# Shaping a minibinder for a SAM-dependent chlorinase/fluorinase

The target, a SAM-dependent chlorinase/fluorinase from a Gemmatimonadota bacterium: MSVITLLTDFGLSDAFVGTMKGVILGICPEARIVDLSHGIAPQRIEEGAFVLRTAYPYFPAGTVHVAVVDPGVGGARRALIAETSGHRFVGPDNGLFAHVYAKETDLRVVSVTEPRFMLPEISNTFHGRDVFAPVAAHLALGAPASDFGPEIDDYETGTVTEPEVHEGGITGRVLHIDRYGNIITDIGDALFLENTRGKRFRIRLADLALDRVSASYDEAAAGASLAILDSAGLLEIAVNGGSAAETLGVSTGDRVDVEVE

The starting binder, 86 residues long: SMSQEELYDFYAFKKALRLLPILKAEGNENAEKYFRIFLRYAKSDDFNIVEFSKLAKKGKVKEENYTPYLSEEEAEEMIKKYSKKL

Modelled complex:
């Protein structure tokens, strides 16, 4: 049984996603196709990268993940397969797999150049149908990644920042703002716990200072700011009953500090 | 509300629970064993959560490298206590 996941900014109003599924099933009839999300905001590569990061570890080894947030479609950017010990990722070479590259230690990246694994006609506007869907289906049938083209090491790694641990604590950045206005940082729960264990700390972001984390959102009074370690395993700043990003005037890339002792 | 130590325990427990299905999805035959090691050793002075998580994903956890902190019974009580808060 072969699992193929789909993540796009196409939405579901037009038949783009359905066409990709049709192409996959025409090549790999036994494919089990799972939609991760099609609600990525148009052209928002960093949002797509984040959503992929949160979901892919939960899928069985051998799963093929297709991600298409592709403002450069038809241009010079490469199509790629990123292969780890447990997973394969198919999509544009534009930083969409940035979190995969940052998290995975066994990584091989192949530039997809072999036309026999693509549709016969390739548009300049819909590589999801013409390239990425058929490539994923052939991978799911068992074609080795090396058959699709040469291995490369100069792929677009993206701009995933890593939090910096130093004598005074942790310096991180706002990684993502979700649709509720919650502020998700790049500071992992394990890193936070390890560096704050048994110590006083202070979380600083914009004008906010918090000296604790909460177990749940409702531990803060309505309208109050709080910090939690969220379901994606990241330090998150929220406002009970509101948008933290709007309330604090915070954007992606803003500095977050955890001062320790 | 929870003390700082209770919050650490709560979030450490949630981290262990989240790791378990990820390891199982990857086909790690030691997933349950690594979950139990995490619970019993996490509060030990020589336990590093970040390092353990990396080793667990690689299938390279060696229990002898860690000093147990909780008994098996205490780990079961921790599971019961914090499962209710989820």
């Amino acid at each position: 049984m072969s699992v193929i996941t789909l993540l796009t900014d196409f939405g579901l109003s037009d038949a783009f996603v359905g066409t990709m599924k049709g192409v996959i099933l025409g090549i790999c009839p036994e494919a089990r196709i799972v939609d991760l999300s099609h609600g990525i905001a148009p052209q928002r590569i960093e949002e797509g990268a984040f959503v992929l990061r949160t979901a892919y570890p939960y899928f069985p080894a051998g799963t093929v993940h297709v991600a298409v947030v592709d403002p450069g479609v038809g241009g010079a950017r490469r199509a790629l397969i990123a292969e780890t010990s447990g997973h394969r990722f198919v999509g544009p070479d534009n930083g969409l797999f940035a979190h995969v590259y940052a998290k995975e230690t066994d990584l091989r990246v192949v530039s997809v150049t072999e036309p026999r694994f693509m549709l016969p006609e390739i548009s300049n506007t819909f590589h999801g149908r013409d390239v990425f869907a058929p490539v994923a289906a052939h991978l799911a049938l068992g074609a080795p990644a090396s058959d699709f083209g040469p291995e490369i090491d100069d792929y677009e790694t993206g701009t995933v920042t890593e939090p910096e641990v130093h004598e005074g604590g942790i310096t991180g950045r706002v990684l993502h703002i979700d649709r509720y206005g919650n502020i998700i940082t790049d500071i992992g729960d394990a890193l936070f716990l390890e560096n704050t264990r048994g110590k006083r700390f202070r979380i600083r972001l914009a004008d906010l200072a918090l000296d604790r984390v909460s177990a749940s959102y409702d531990e803060a009074a309505a309208g109050a700011s709080l910090a939690i370690l969220d379901s994606a395993g990241l330090l998150e700043i929220a406002v009970n009953g509101g948008s933290a990003a709007e309330t604090l005037g915070v954007s992606t890339g803003d500095r977050v500090d955890v001062e320790v002792e | 509300s929870m003390s700082q130590e209770e919050l650490y325990d709560f979030y450490a427990f949630k981290k262990a629970l989240r790791l378990l299905p990820i390891l199982k999805a990857e086909g790690n035959e030691n997933a349950e064993k690594y979950f139990r090691i995490f619970l019993r050793y996490a509060k030990s002075d020589d336990f590093n959560i970040v390092e353990f998580s990396k080793l667990a994903k690689k299938g390279k956890v060696k229990e002898e490298n860690y000093t147990p902190y909780l008994s098996e019974e205490e780990a079961e009580e921790m599971i019961k206590k914090y499962s209710k808060k989820l």

The site ran from the target's loop at P57 and Y58, across a helical stretch from D189 to E194, to R197 and the loop at R212 to A215. The binder laid its first helix along this surface, while a loop and the start of its third helix met the target around A190, E194 and R197.

Binding was never measured, and every structure and effect described here came from a structure prediction model.

## The long first helix and the loop

Round 1 combined P21A and E26Q in the first helix with S44G in the loop, and came out ahead in the prediction. Where E26 had only grazed target A61, the neutral Q26 hydrogen bonded to the backbone of target P57 and rested against H87. A21 stayed as marginal a contact as the proline, though alanine generally suits a helix better, and G44 kept the backbone bond to target R197. Any of the three could have helped, and all were carried forward.

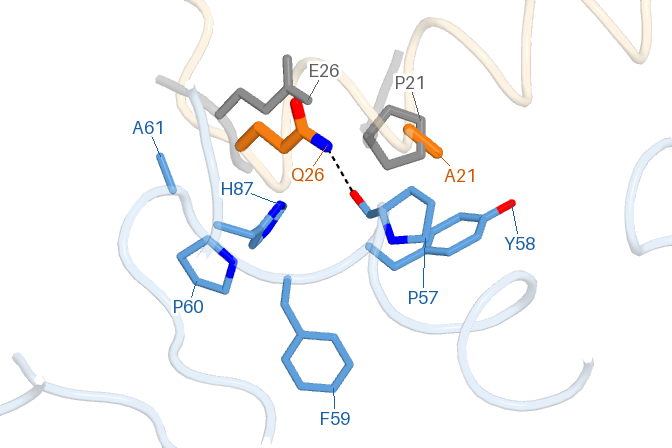
E26Q and P21A near target P57, Y58, A61 and H87, with old side chains in gray, new ones in orange and target residues in blue. Throughout, dashed lines are the polar contacts of just the one model drawn; the text follows the consensus of the predictions, so the two can differ.

Round 2, with Q4M in the first helix and F47Y in the loop, fell far behind the best design so far in the prediction. Q4 had leaned on target R212, and F47's backbone had bonded to target R197. The model could not place the variant reliably, leaving no new contacts to explain the drop.

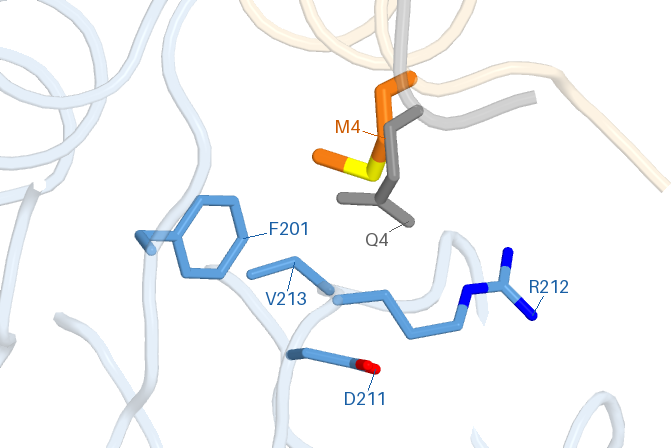
Q4M beside target F201, D211, R212 and V213.

In round 3, R18H in the first helix and V50I in the third underperformed in silico. R18 had formed a salt bridge with target D189 and hydrogen bonds to the backbone of D230 and S231. The shorter, mostly uncharged histidine only brushed them. Since I50 kept valine's contacts with target A190 and L191, losing the arginine seemed the likelier cause.

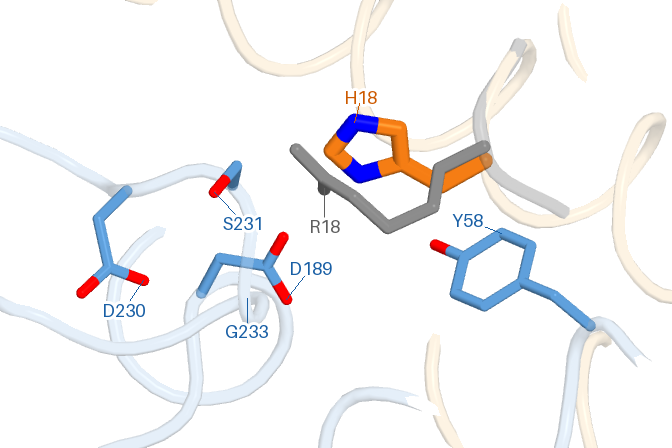
R18H among target Y58, D189, D230 and S231.

Y8R and Q26M, both in the first helix, were predicted to destabilize the complex severely in round 4. Y8 had covered target L193 and R197, and Q26 had bonded to target P57. No dependable pose emerged. Arginine might have been repelled by R197, and methionine's side chain could not donate glutamine's hydrogen bond.

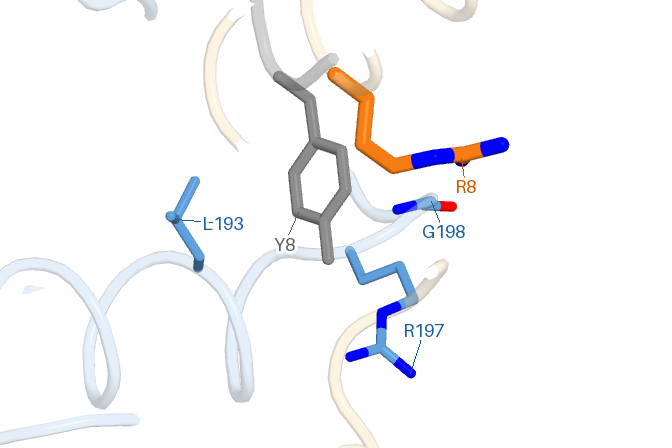
Y8R near target L193 and R197, with the variant laid onto the earlier design's pose.

Round 5 put Y11V and R18K into the same helix, and the pair underperformed badly in silico. Y11 had nestled among target L193, V213, S214 and L229, bonding to the backbone of S214. The variant's placement was uncertain, but valine probably filled too little of that space, and lysine, though positive, offered fewer hydrogen-bonding options than arginine.

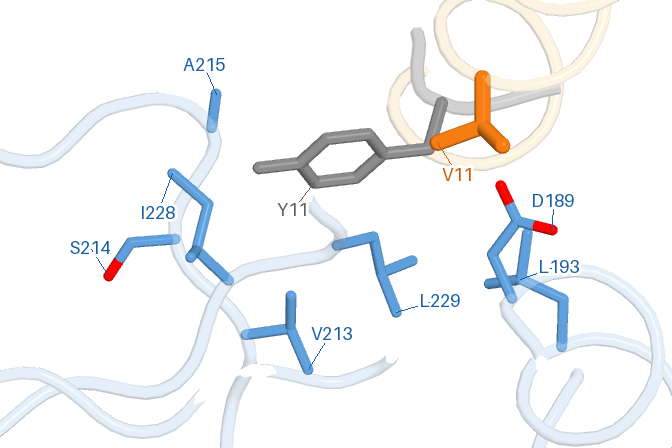
Y11V amid target L193, V213, S214 and L229.

With A21P in the first helix and F47L in the loop, round 6 came out far behind in the prediction. A21 had skimmed target Y58 and F47's backbone had bonded to target R197, but the variant had no trustworthy pose. Proline can strain a helix, yet the starting design had accommodated it here, which cast some suspicion on F47L.

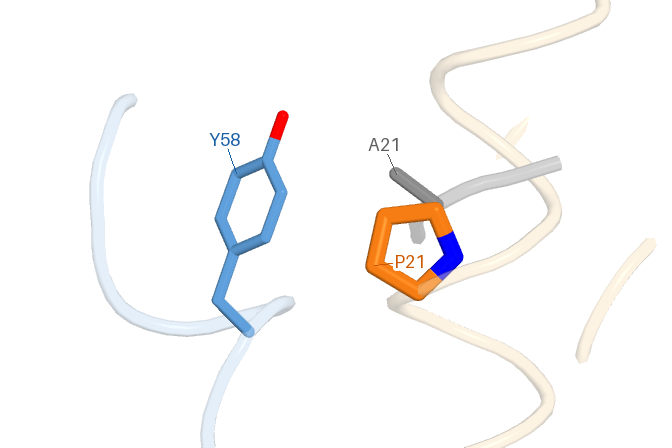
A21P next to target Y58.

## The third helix and the interface edges

Round 7 paired A42D in the loop with V50L in the third helix, and was predicted to destabilize the complex. D42 made a backbone bond to target R197, which alanine had hardly reached, but G44 lost its own. L50 kept target A190 and let go of L191, suggesting that leucine fitted this nonpolar patch less well than valine.

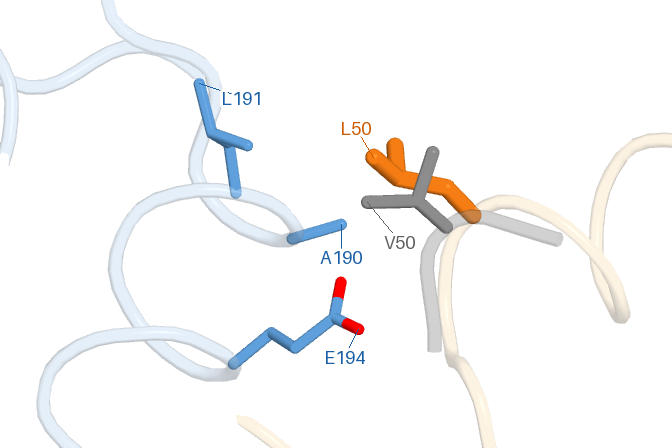
V50L facing target A190, L191 and E194.

F10Y in the first helix and K43N in the loop put round 8 far behind in the prediction. The more polar Y10 scarcely met target A215, where phenylalanine had rested, and N43 lost lysine's faint contact with target R197. Binder Y8 picked up target T196, but G44 and I49 lost backbone bonds and V50 left target A190, suggesting a wider shift.

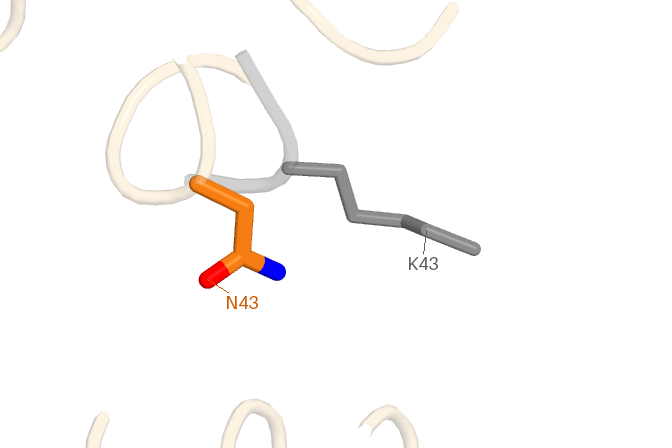
K43N, with the old binder laid onto the new pose and no target residue close enough to draw.

Round 9 introduced M2Y near the N-terminus and D45F in the loop, and underperformed heavily in silico. M2 had been at the fringe of target A215, and D45 at that of R197. Such light contacts did not explain why the model failed to settle on a pose.

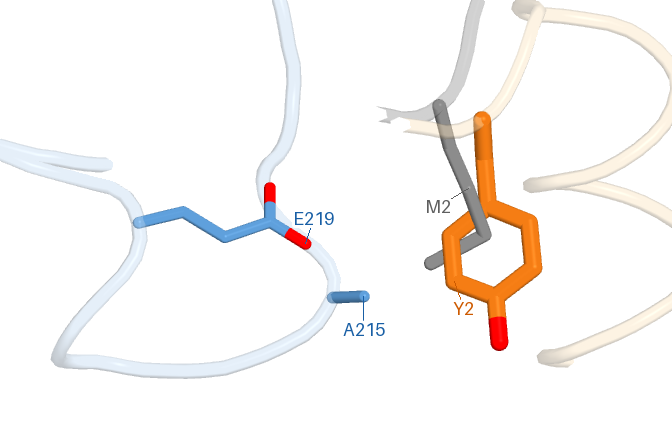
M2Y near target A215 and E219.

In round 10, A25L in the first helix and D46H in the loop came out behind in the prediction. Position 46 had no lasting hold on the target either way. L25 lay against target Y58 as alanine had, but neighboring Q26 lost target P57 and H87, perhaps displaced by the larger side chain.

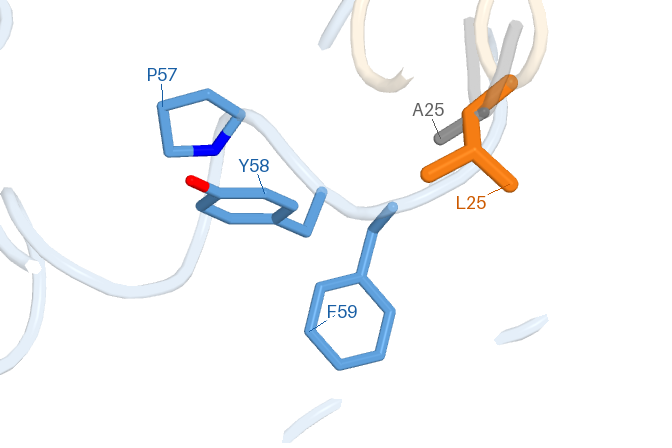
A25L beside target P57, Y58 and F59.

Round 11 made Y8F and F10L in the first helix, and finished about level in the prediction. F8 still covered target L193 and R197, and L10 still met target A215. Tyrosine's hydroxyl and the ring at position 10 both looked dispensable in this setting, but neither substitution was kept.

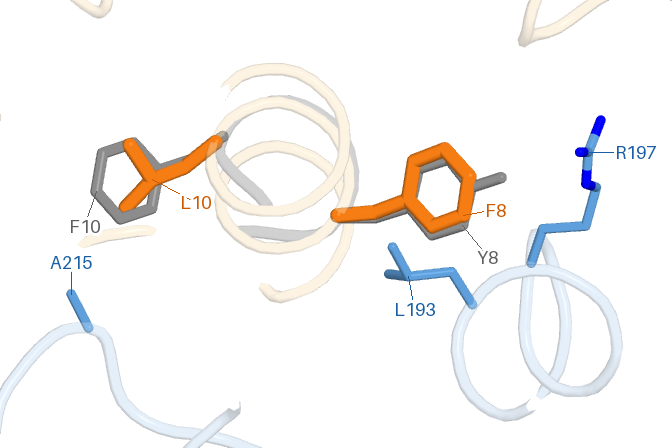
Y8F and F10L with target L193, R197 and A215.

## Around the target's D189

K15S in the first helix and A42W in the loop, tried in round 12, were predicted to stabilize the complex. Serine replaced lysine's salt bridge to target D189 with a hydrogen bond, while R18 kept its own bridge and traded its bonds to target D230 and S231 for contact with G233. W42 gained a backbone bond to target R197, although D42 had done so in a losing design. The credit could not be divided, and the pair joined the best design so far.

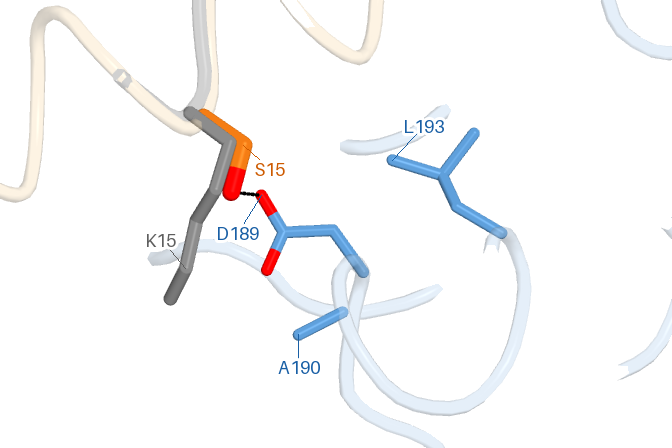
K15S near target D189, A190 and L193.

Round 13 tried F10L again, now with F47I in the loop, and came out far behind in the prediction. L10 lost target A215, I47 retained only a slight touch on target E194, and S15 lost its bond to target D189. Because F10L had been tolerated in an earlier background, F47I was the stronger suspect. The ring may have supported the loop's shape.

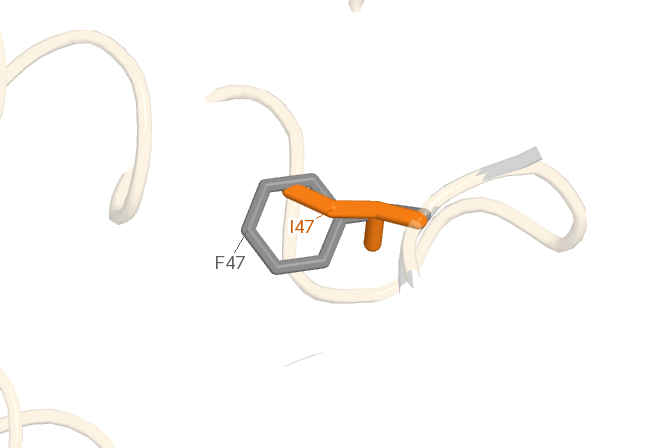
F47I, with no target residue close enough to draw.

In round 14, the first-helix substitutions S15E and R18Q underperformed in silico. E15 touched target A190 but set a negative charge beside D189, where serine had offered a hydrogen bond. Q18 bonded to target Y58 and gave up the salt bridge. Both changes plausibly made the helix a poorer partner for D189.

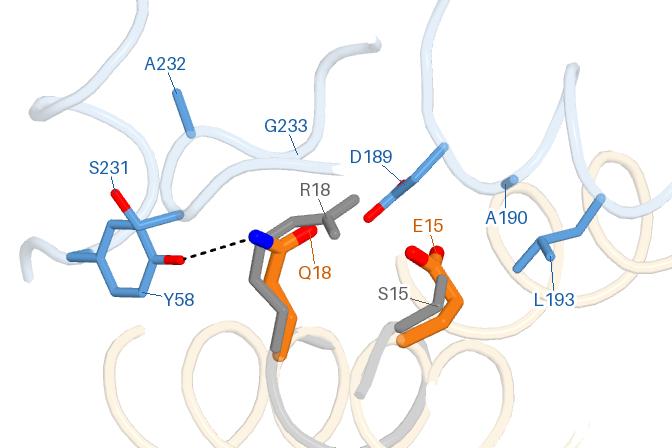
R18Q and S15E around target Y58, D189 and A190.

Round 15 brought A12R and S15D into that helix, and was predicted to destabilize the complex strongly. R12 lay against target L193, which alanine had only grazed, but D15 again swapped a hydrogen bond for like charge near target D189. Repulsion was a reasonable explanation, and the binder's W42 and N48 also lost their contacts with target R197 and E194, respectively.

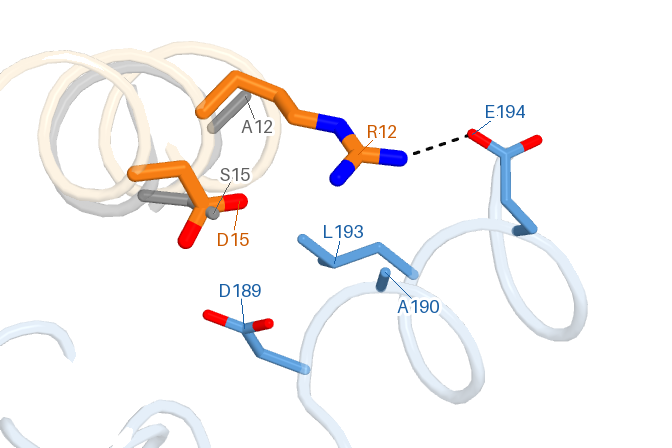
A12R and S15D near target D189, A190, L193 and E194.

## The flanks of the binding face

S53I in the third helix and L70F in a later loop outperformed the best design so far in silico in round 16, and both were kept. Unlike serine, I53 just reached target A190, while position 70 made no consistent contact before or after. Binder Q4 gained a bond to the backbone of target V213. These small differences did not clearly explain the gain, which may have arisen within the binder's fold.

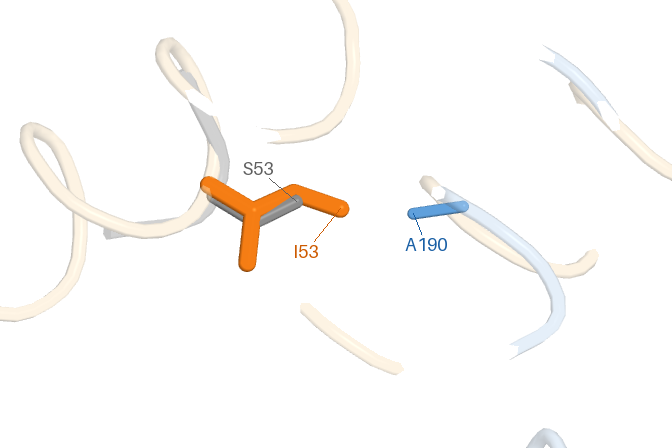
S53I beside target A190.

Round 17 placed L7F and A25Q in the first helix, and fell far behind in the prediction. L7 had spanned target V213, S214 and A215, whereas F7 held only V213. Q25 added a backbone bond to target Y58, which alanine had simply rested against, but Q4 lost target R212 and V213, and Y11 lost its bond to target L229. The bulkier ring may have pried that end of the helix away.

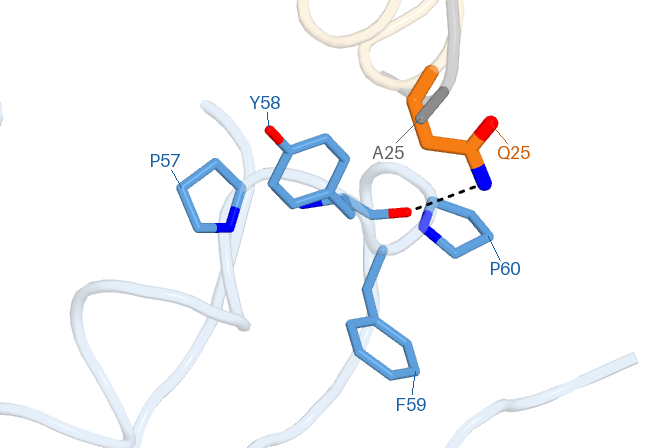
A25Q beside target P57, Y58, F59 and P60.

## The whole interface

The best design overall came from round 16 and carried K15S, P21A, E26Q, A42W, S44G, S53I and L70F. It far outperformed the start in silico, with a confidently predicted interface.

Its sequence: SMSQEELYDFYAFKSALRLLAILKAQGNENAEKYFRIFLRYWKGDDFNIVEFIKLAKKGKVKEENYTPYFSEEEAEEMIKKYSKKL

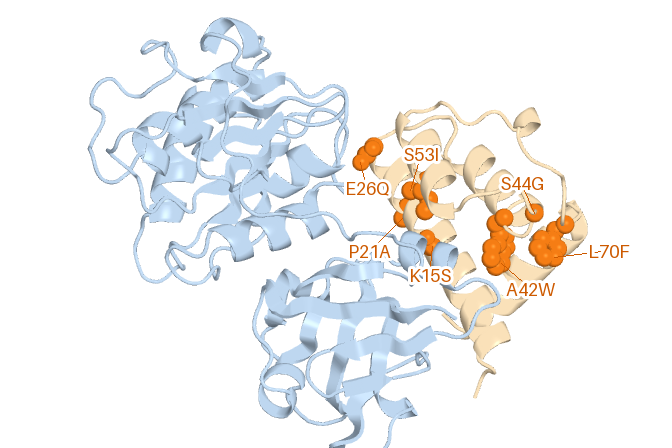
The final complex, with the target in pale blue, the binder in pale orange and side chains that differ from the start as orange spheres.

Most substitutions were tested in pairs, so lessons about single positions remain inferences. The predictions favored a nonpolar and aromatic strip along the binder's first helix: leucine at 7 against target V213 to A215, an aromatic ring at 8 over target L193 and R197, and tyrosine at 11 to fill the space by target L229 and bond to nearby backbone. Opposite target D189, they favored arginine at 18 and a hydrogen bond donor such as serine at 15.

At the helix ends, the favored residues were glutamine at 4 by target R212, a small alanine at 25 against target Y58, and glutamine at 26 for the backbone of target P57. The binder's loop held target R197 through its backbone, and the compact, nonpolar I49 and V50 covered the patch around target A190.

The predictions argued against an acidic residue at binder position 15, extra bulk at 7 or 25, and replacing Y11 or R18. They also favored keeping F47, since every variant that changed it fell far behind, even though it made little direct contact with the target.